# Designing a nanobody surface for a winged-helix protein

## The target site

The target is an ArnR1-like winged helix-turn-helix domain-containing protein from unclassified Archaea. Its site poses a mixed chemical problem. Greasy Leu44 and Leu51 lie among charged residues: Lys22, Asp41 and Glu45 on helices, Arg50 and Glu52 on strands. A binder must cover the leucines without leaving those charges badly matched.

The binder is a nanobody, numbered sequentially along the chain shown rather than by an antibody scheme. Structures and outcomes alike are computed, not measured: each effect came from comparing how a structure prediction model scored the interfaces.

Target sequence: MRRDSTRVIYDILVLAERGASKTQIVYRGNLNFRFAGPYIDFLLERDLVRLESKAAGRVPSYHLTERGVRFLRLLSQVEAELVGFSP

Starting nanobody: QVQLVESGGGLVQAGGSLRLSCAASGSFERILVMGWYRQAPGKQRELVATIGERGNTYYADSVKGRFTISRDNAKNTVYLQMNSLKPEDTAVYYCRHIILRGGTTEPYWGQGTQVTVSS

Predicted structure:
């Protein structure tokens, strides 16, 4: 059973709610740097996250956009409707 | 500011090839994702292909194997090589990039270039 792309996206969006560096996304999302890149590119492209680098002395981090918050909410609803289904 | 300028569109026979280019100019830190969208008459704009800073690519199923995206970071230019063109590929093609500018990323669009594939 694979962790599908939707689950990976969901996990990344949860991490980005409070801001997450790429390193944090990789390690806390149980990814590796090779596989994280395409997901981050997708999230940026769809305007679900943005990269912030304005804070002096802090590493750049990914944050949810307004669209990202709404998208995470939809994914959470789908997850809730699917709880316990495992054929 | 940031300006994206497409070129390479035109009229081509089915089975032919075209190469689109999109050059970015202006003031910005880096371009994280470069990409192409298209919009056919009466249809919604759809993603065609993207390429990340390290060369990670994505292609829509409808173009996979026929189209190739590439980027030249030194020239801030993205290319779309379109082979084995079909009438269904007829659309206005737009470049769209995710650009870090002023400490945050935002999307930027080009003006579009027409591609027409005749049978």
């Amino acid at each position: 059973m694979r962790r599908d792309s939707t689950r990976v996206i969901y996990d990344i969006l949860v991490l980005a709610e409070r801001g997450a560096s790429k390193t944090q996304i990789v390690y806390r999302g149980n990814l590796n740097f090779r596989f994280a890149g395409p997901y981050i590119d997708f999230l940026l492209e769809r305007d679900l996250v943005r990269l912030e680098s304005k804070a002096a002395g802090r590493v750049p981090s990914y944050h949810l956009t307004e669209r990202g918050v709404r998208f995470l909410r939809l994914l959470s609803q789908v997850e809730a409707e699917l709880v316990g289904f495992s054929p | 500011q940031v300006q994206l300028v497409e070129s390479g569109g035109g009229l081509v026979q089915a089975g032919g090839s075209l190469r689109l280019s999109c050059a970015a100019s202006g003031s910005f830190e880096r371009i994280l994702v470069m990409g192409w969208y298209r919009q056919a008459p009466g249809k919604q704009r759809e993603l065609v292909a993207t390429i990340g800073e390290r060369g990670n690519t994505y292609y829509a199923d409808s173009v996979k194997g026929r189209f190739t995206i590439s980027r030249d970071n030194a020239k801030n230019t993205v290319y779309l090589q379109m082979n084995s063109l079909k009438p269904e590929d007829t659309a206005v093609y737009y470049c769209r990039h995710i650009i870090l500018r002023g400490g945050t990323t935002e999307p930027y669009w080009g003006q579009g270039t027409q591609v027409t594939v005749s049978s």

The starting design was the first current lead.

## CDR1 and the strand edge

Trial 1 combined Leu32Phe in CDR1, Thr50Ile in CDR2 and Leu100Ile in CDR3. Binding affinity following these mutations was predicted to be far lower, so the current lead stayed. In the lead, binder Leu32 packed against target Leu44 and Leu51, Thr50 lay against Glu45, and Leu100 lightly touched Leu51 and Ser53. The variant's predicted complex was too uncertain to show replacement contacts. Phenylalanine's extra bulk may have suited the Leu32 pocket poorly, but the three changes cannot be separated.

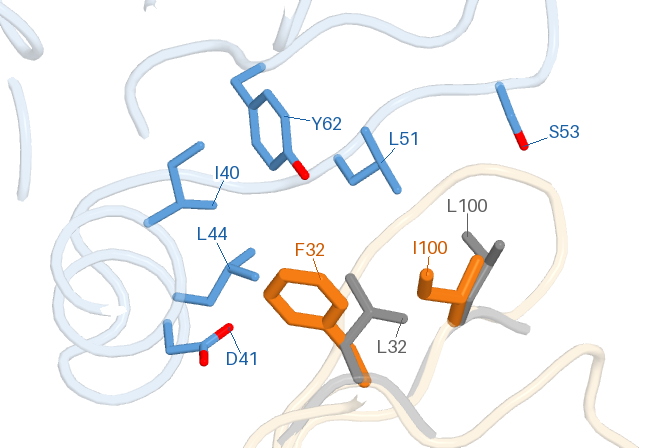
Close-up of Leu32Phe and Leu100Ile laid onto the earlier design's pose, with old side chains gray, new ones orange and target residues, including Leu44 and Leu51, blue. The close-ups each come from a single predicted structure, whose polar contacts are dashed; the discussion ignores those that don't recur across predictions.

Trial 2 brought three CDR3 mutations: Leu100Phe, Gly103Arg and Thr105Ile. What they did to predicted binding was weaken it greatly, and the lead was kept. Binder Gly103 had paired backbone to backbone with target Ser53. Thr105 had done the same with Leu51, while its side chain also hydrogen-bonded to Leu51's backbone. No reliable pose emerged for the variant. Isoleucine lacks threonine's hydroxyl, so losing that side-chain bond is one plausible cause.

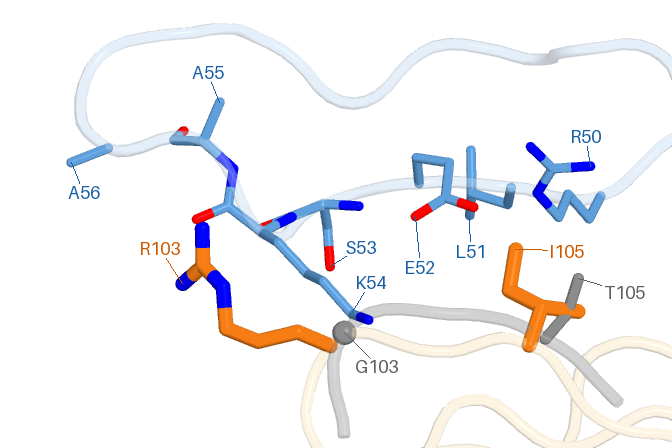
Close-up of Thr105Ile and Gly103Arg laid onto the earlier design's pose, near target Leu51 and Ser53.

Trial 3 joined Arg30Val and Leu32Phe in CDR1 with Thr104Glu in CDR3. When these were introduced, the modelled complex with the target was far weaker, leaving the lead unchanged. Binder Arg30 had only grazed Leu51, whereas Thr104 had hydrogen-bonded to target Glu52 and packed against Lys54. The new arrangement could not be predicted with confidence. Glutamate would bring a negative charge toward Glu52, which probably did not help.

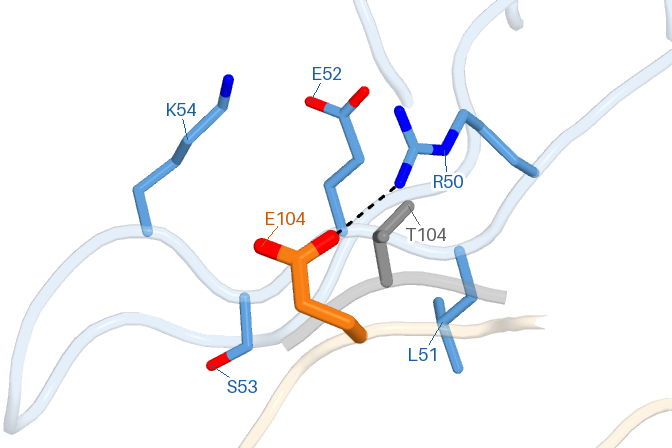
Close-up of Thr104Glu, with target Glu52 and Lys54 among the residues drawn.

## The CDR3 glycines and nearby loops

Trial 4 stayed within CDR3, with Ile98Met, Gly102Gln and Gly103Glu. The interface score against the target was likely far worse than that of the current lead, which remained in place. Binder Ile98 had packed on Leu44 and Glu45, and Gly102 had sat lightly beside Lys54. The variant gave no trustworthy contacts. Two glycines gained long side chains here, and crowding near Ser53 and Lys54 is a reasonable suspicion.

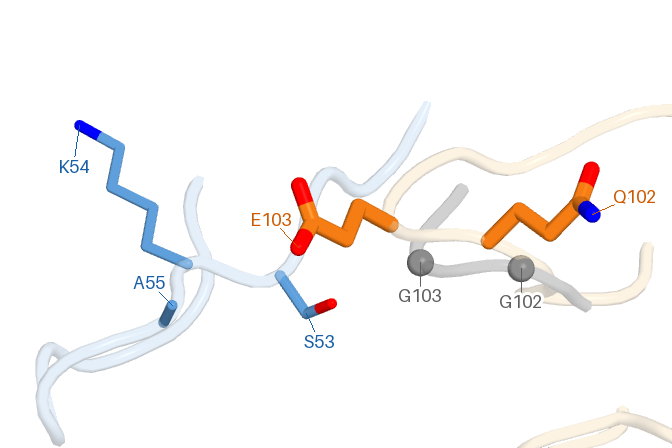
Close-up of Gly103Glu and Gly102Gln, near target Ser53 and Lys54.

Trial 5 paired Asn56Asp in CDR2 with Gly103Val in CDR3. Predicted binding affinity following the pair was far lower, and the lead carried on. Binder Asn56 had packed on target Pro38, and Gly103 had kept its backbone pairing with Ser53. Neither contact could be traced in the variant's uncertain pose. Valine is uncharged, so if position 103 was to blame, added bulk is a likelier explanation than charge.

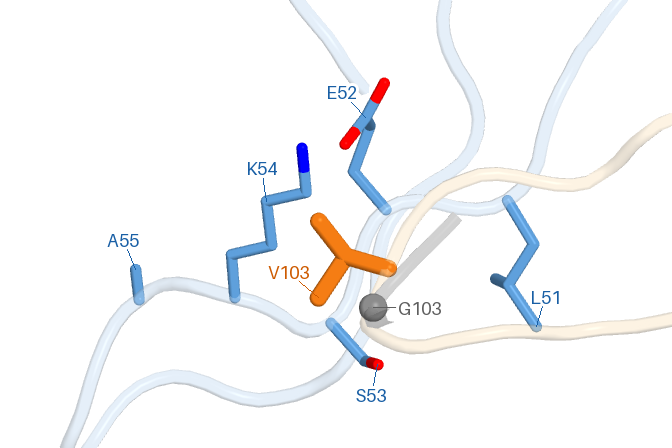
Close-up of Gly103Val laid onto the earlier design's pose, with target Ser53 and its neighbors drawn.

Trial 6 tested Leu32Ile and Val33Leu in CDR1 alongside Gly52Val in CDR2. What this trio did to binding, by prediction, was weaken it severely, so it was not adopted. Binder Val33 had packed on Asp41 and Leu44, next to Leu32's contacts with Leu44 and Leu51, and Gly52 had just reached Asp41. The predicted pose was again unreliable. The two CDR1 changes kept the greasy character, which suggests that shape may matter there as well as polarity.

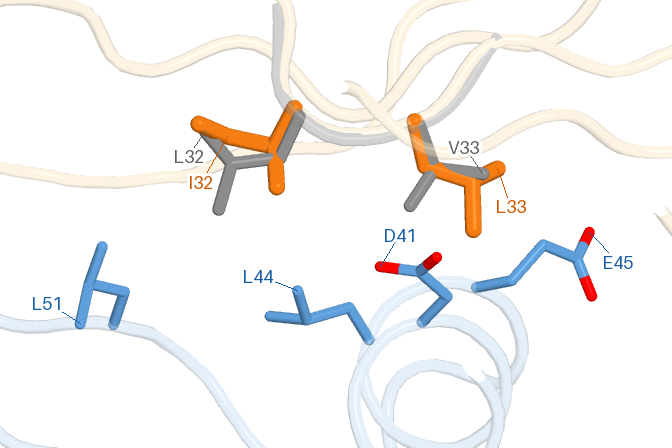
Close-up of Val33Leu and Leu32Ile laid onto the earlier design's pose, near target Asp41, Leu44 and Leu51.

## The CDR3 tip and the helix

Trial 7 made three mutations: Glu29Asp in CDR1, then Leu100Phe and Thr104Val in CDR3. When they were introduced, the complex with the target was predicted to be tighter, and the variant became the current lead. Binder Phe100 now packed on target Leu51 and Glu52, where leucine had scarcely made contact. Val104 gave up the hydrogen bond to Glu52 and the packing on Lys54, keeping a light touch on Leu51. Thr105 also gained packing on Arg50, while residue 29 had no steady contact before or after. Phenylalanine's larger aromatic surface may have outweighed the lost polar contact, although the trial does not isolate it.

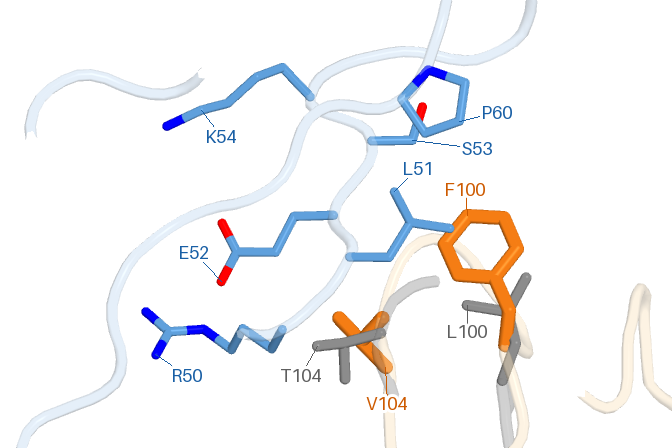
Close-up of Leu100Phe and Thr104Val, with target Leu51 and Glu52 among the residues drawn.

Trial 8 put Gly52Phe and Arg54Gly into CDR2 and Gly103Asp into CDR3. The score for this interface was likely worse than that of the current lead, which was retained. Binder Phe52 did pack on target Asp41 and Glu45, and residue 103 kept its backbone pairing with Ser53. But Val33 moved off Asp41 and Leu44 onto Glu45, and Asn56 lost Pro38. Arg54 had sat near Lys22, a like charge; glycine removed that mismatch but made no steady contact. The bulky Phe52 may have displaced its neighbors.

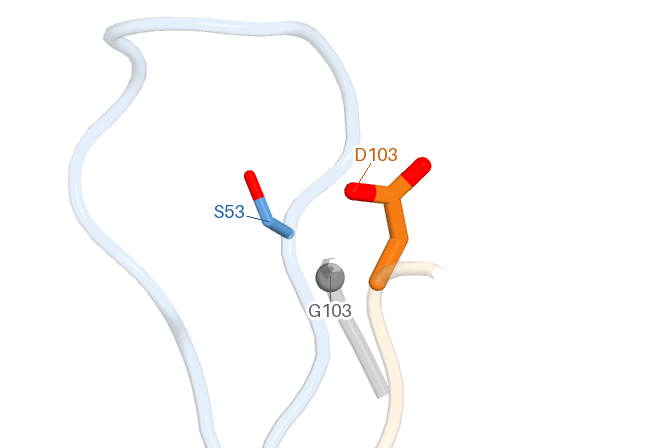
Close-up of Gly103Asp beside target Ser53.

Trial 9 combined Asn56Leu in CDR2 with Arg96Lys and Phe100Val in CDR3. Binding affinity following these mutations was predicted to be far lower, so none was carried forward. In the lead, binder Arg96 formed a salt bridge with target Glu45 and a side-chain hydrogen bond to its backbone, while Phe100 covered Leu51 and Glu52. The variant offered no dependable pose. Valine is smaller than phenylalanine and not aromatic, so poorer coverage of Leu51 may have contributed.

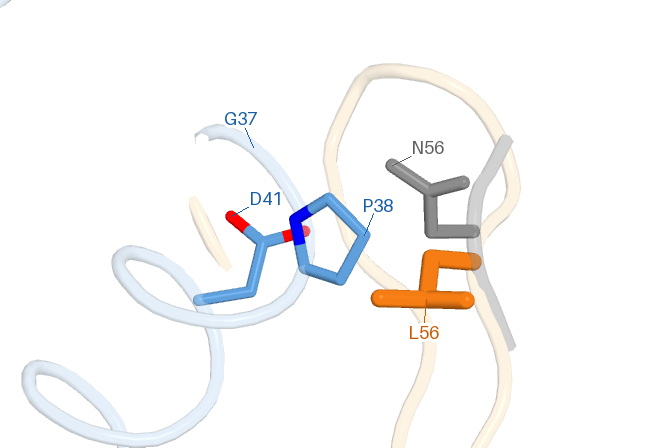
Close-up of Asn56Leu, with target Gly37, Pro38 and Asp41 drawn.

## Around Leu51 and Glu45

Trial 10 made two modest changes, Thr50Ser in CDR2 and Val104Ile in CDR3. What they did to predicted binding was leave it about as it was, and the lead was not replaced. Binder Ser50 met target Glu45 more lightly than threonine had, and Ile104 touched Leu51 as slightly as valine did. Both swaps preserved the general character of the side chain, which fits the small effect.

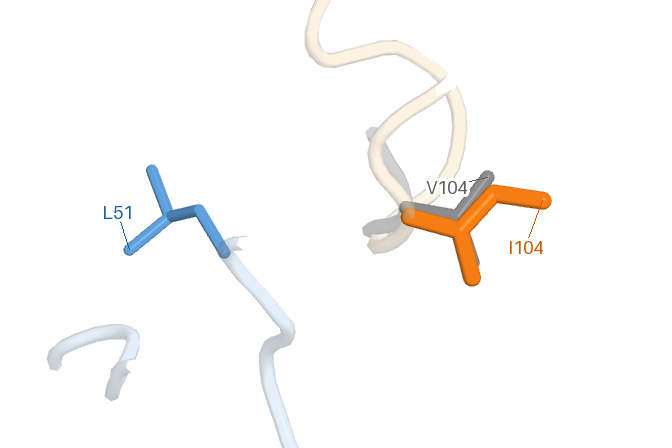
Close-up of Val104Ile beside target Leu51.

Trial 11 introduced Arg30Pro and Leu32Trp in CDR1 with Thr50Asn in CDR2. With all three present, the complex was predicted to be far weaker, and the lead held. Binder Leu32 still bridged target Leu44 and Leu51 in that lead, but its replacement had no clear pose. Tryptophan is much larger than leucine and may not have fitted the same space.

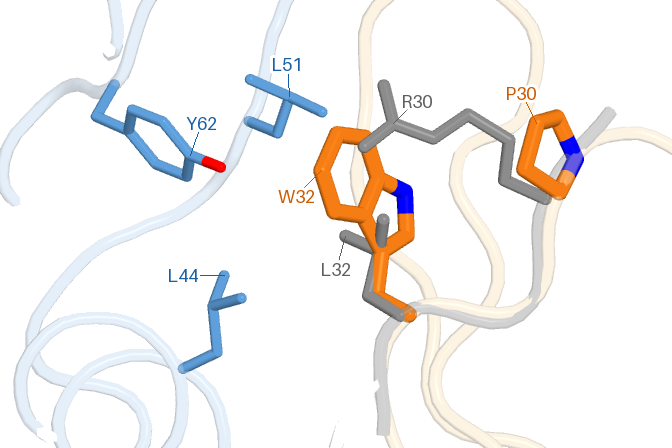
Close-up of Leu32Trp and Arg30Pro laid onto the earlier design's pose, near target Leu44, Leu51 and Tyr62.

Trial 12 matched Gly52Ser in CDR2 with Thr105Asp in CDR3. Its interface score was likely far worse than that of the current lead, so the lead survived. Binder Thr105 had packed on target Arg50 and Leu51 and bonded to Leu51 through both backbone and side chain. No confident contacts replaced these. Aspartate, like the isoleucine tried earlier, lacks threonine's hydroxyl, which may be part of the problem.

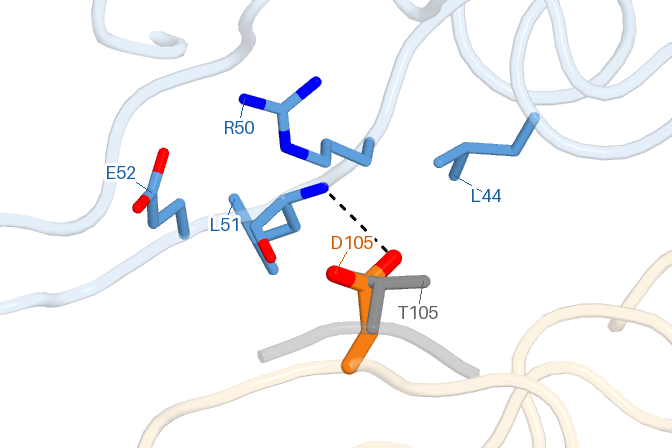
Close-up of Thr105Asp, with target Arg50 and Leu51 among the residues drawn.

## The Lys22 corner

Trial 13 coupled Arg54Asp in CDR2 with Ile99Val in CDR3. Binding affinity following the two mutations was predicted to be higher, and they became part of the current lead. Binder Asp54 formed a salt bridge with target Lys22, replacing the like-charge approach of arginine. Residue 99 made no steady contact either way. The charge reversal is the likely source of the gain, though the pair was not split.

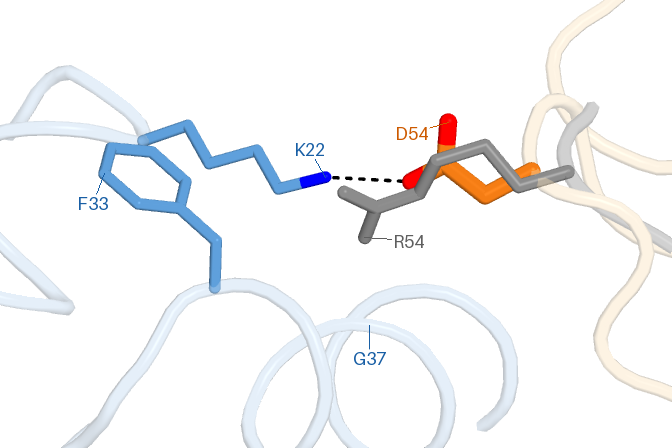
Close-up of Arg54Asp, with target Lys22, Phe33 and Gly37 drawn.

Trial 14 placed Val33Lys in CDR1, Gly52Asp in CDR2 and Gly103Lys in CDR3. What the set did to predicted binding was weaken it drastically, so the lead stood. Binder Val33 had packed on target Asp41 and Leu44, and the variant's pose was too unsure to show what followed. An acid at position 52 would lie near Asp41, where like charges could repel.

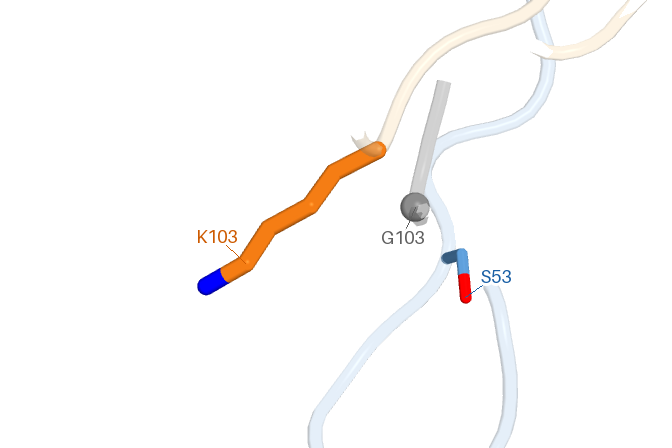
Close-up of Gly103Lys beside target Ser53.

## Outside the contacts, and beside Glu45

Trial 15 changed Phe28Thr and Met34Gln in CDR1 and Pro107Asn in CDR3. When these were introduced, the complex with the target was predicted to be tighter, and all three were carried forward. None of the positions steadily touched the target before or after. Binder Phe100 gained packing on target Pro60, but the contacts do not show how the mutations brought that about.

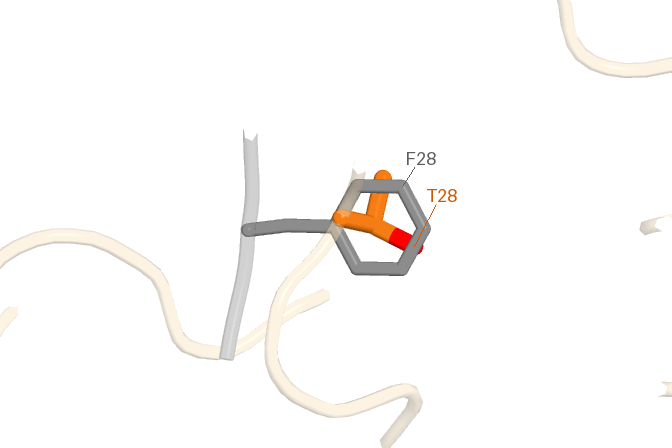
Close-up of Phe28Thr, with no target residue close enough to be drawn.

Trial 16 tried Arg96Lys and Ile98Val, both in CDR3. The interface score was likely worse than that of the current lead, and neither mutation was kept. Binder Lys96 preserved the side-chain hydrogen bond to target Glu45's backbone, but Val98 only brushed Leu44, where isoleucine had packed. Valine's shorter side chain may explain the thinner contact.

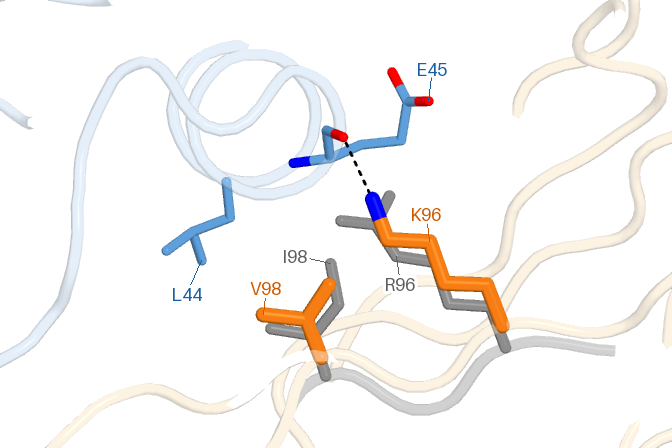
Close-up of Arg96Lys and Ile98Val, with target Leu44 and Glu45 drawn.

The lead from trial 15 was therefore the best design overall, predicted to bind far better than the starting nanobody.

Final nanobody: QVQLVESGGGLVQAGGSLRLSCAASGSTDRILVQGWYRQAPGKQRELVATIGEDGNTYYADSVKGRFTISRDNAKNTVYLQMNSLKPEDTAVYYCRHIVFRGGVTENYWGQGTQVTVSS

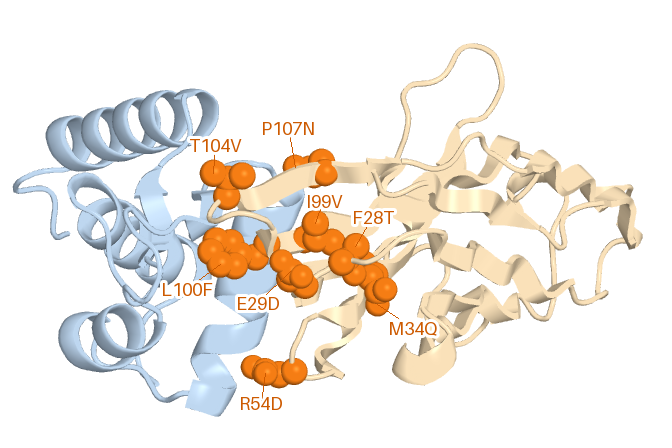
The whole final complex, with the target pale blue, the binder pale orange and the side chains that differ from the start shown as orange spheres.

## What this site asks of a binder

The predictions favor compact greasy side chains against Leu44 and Leu51: leucine at binder position 32, valine at 33 and isoleucine at 98. Every replacement tried there came in a losing combination, so the preference is consistent but not isolated. At position 100, phenylalanine appeared in both a losing set and a winning one, and in the final model it packs on Leu51, Glu52 and Pro60.

Charge should answer charge. Aspartate at 54 suits Lys22 better than arginine by prediction, while arginine at 96 remains the safer choice beside Glu45. Framework Tyr37 and Leu47 also contact Glu45 and were never varied.

Position 103 is best left as glycine, since all five side chains tried there accompanied weaker predictions. Threonine at 105 deserves similar care for its bonds to Leu51, as does asparagine at 56 for its packing on Pro38. Position 104 tolerated valine or isoleucine, while glutamate appeared only in a losing set. Bulk or acid at position 52, near Asp41, is best avoided, with the caution that those mutations were never tested alone.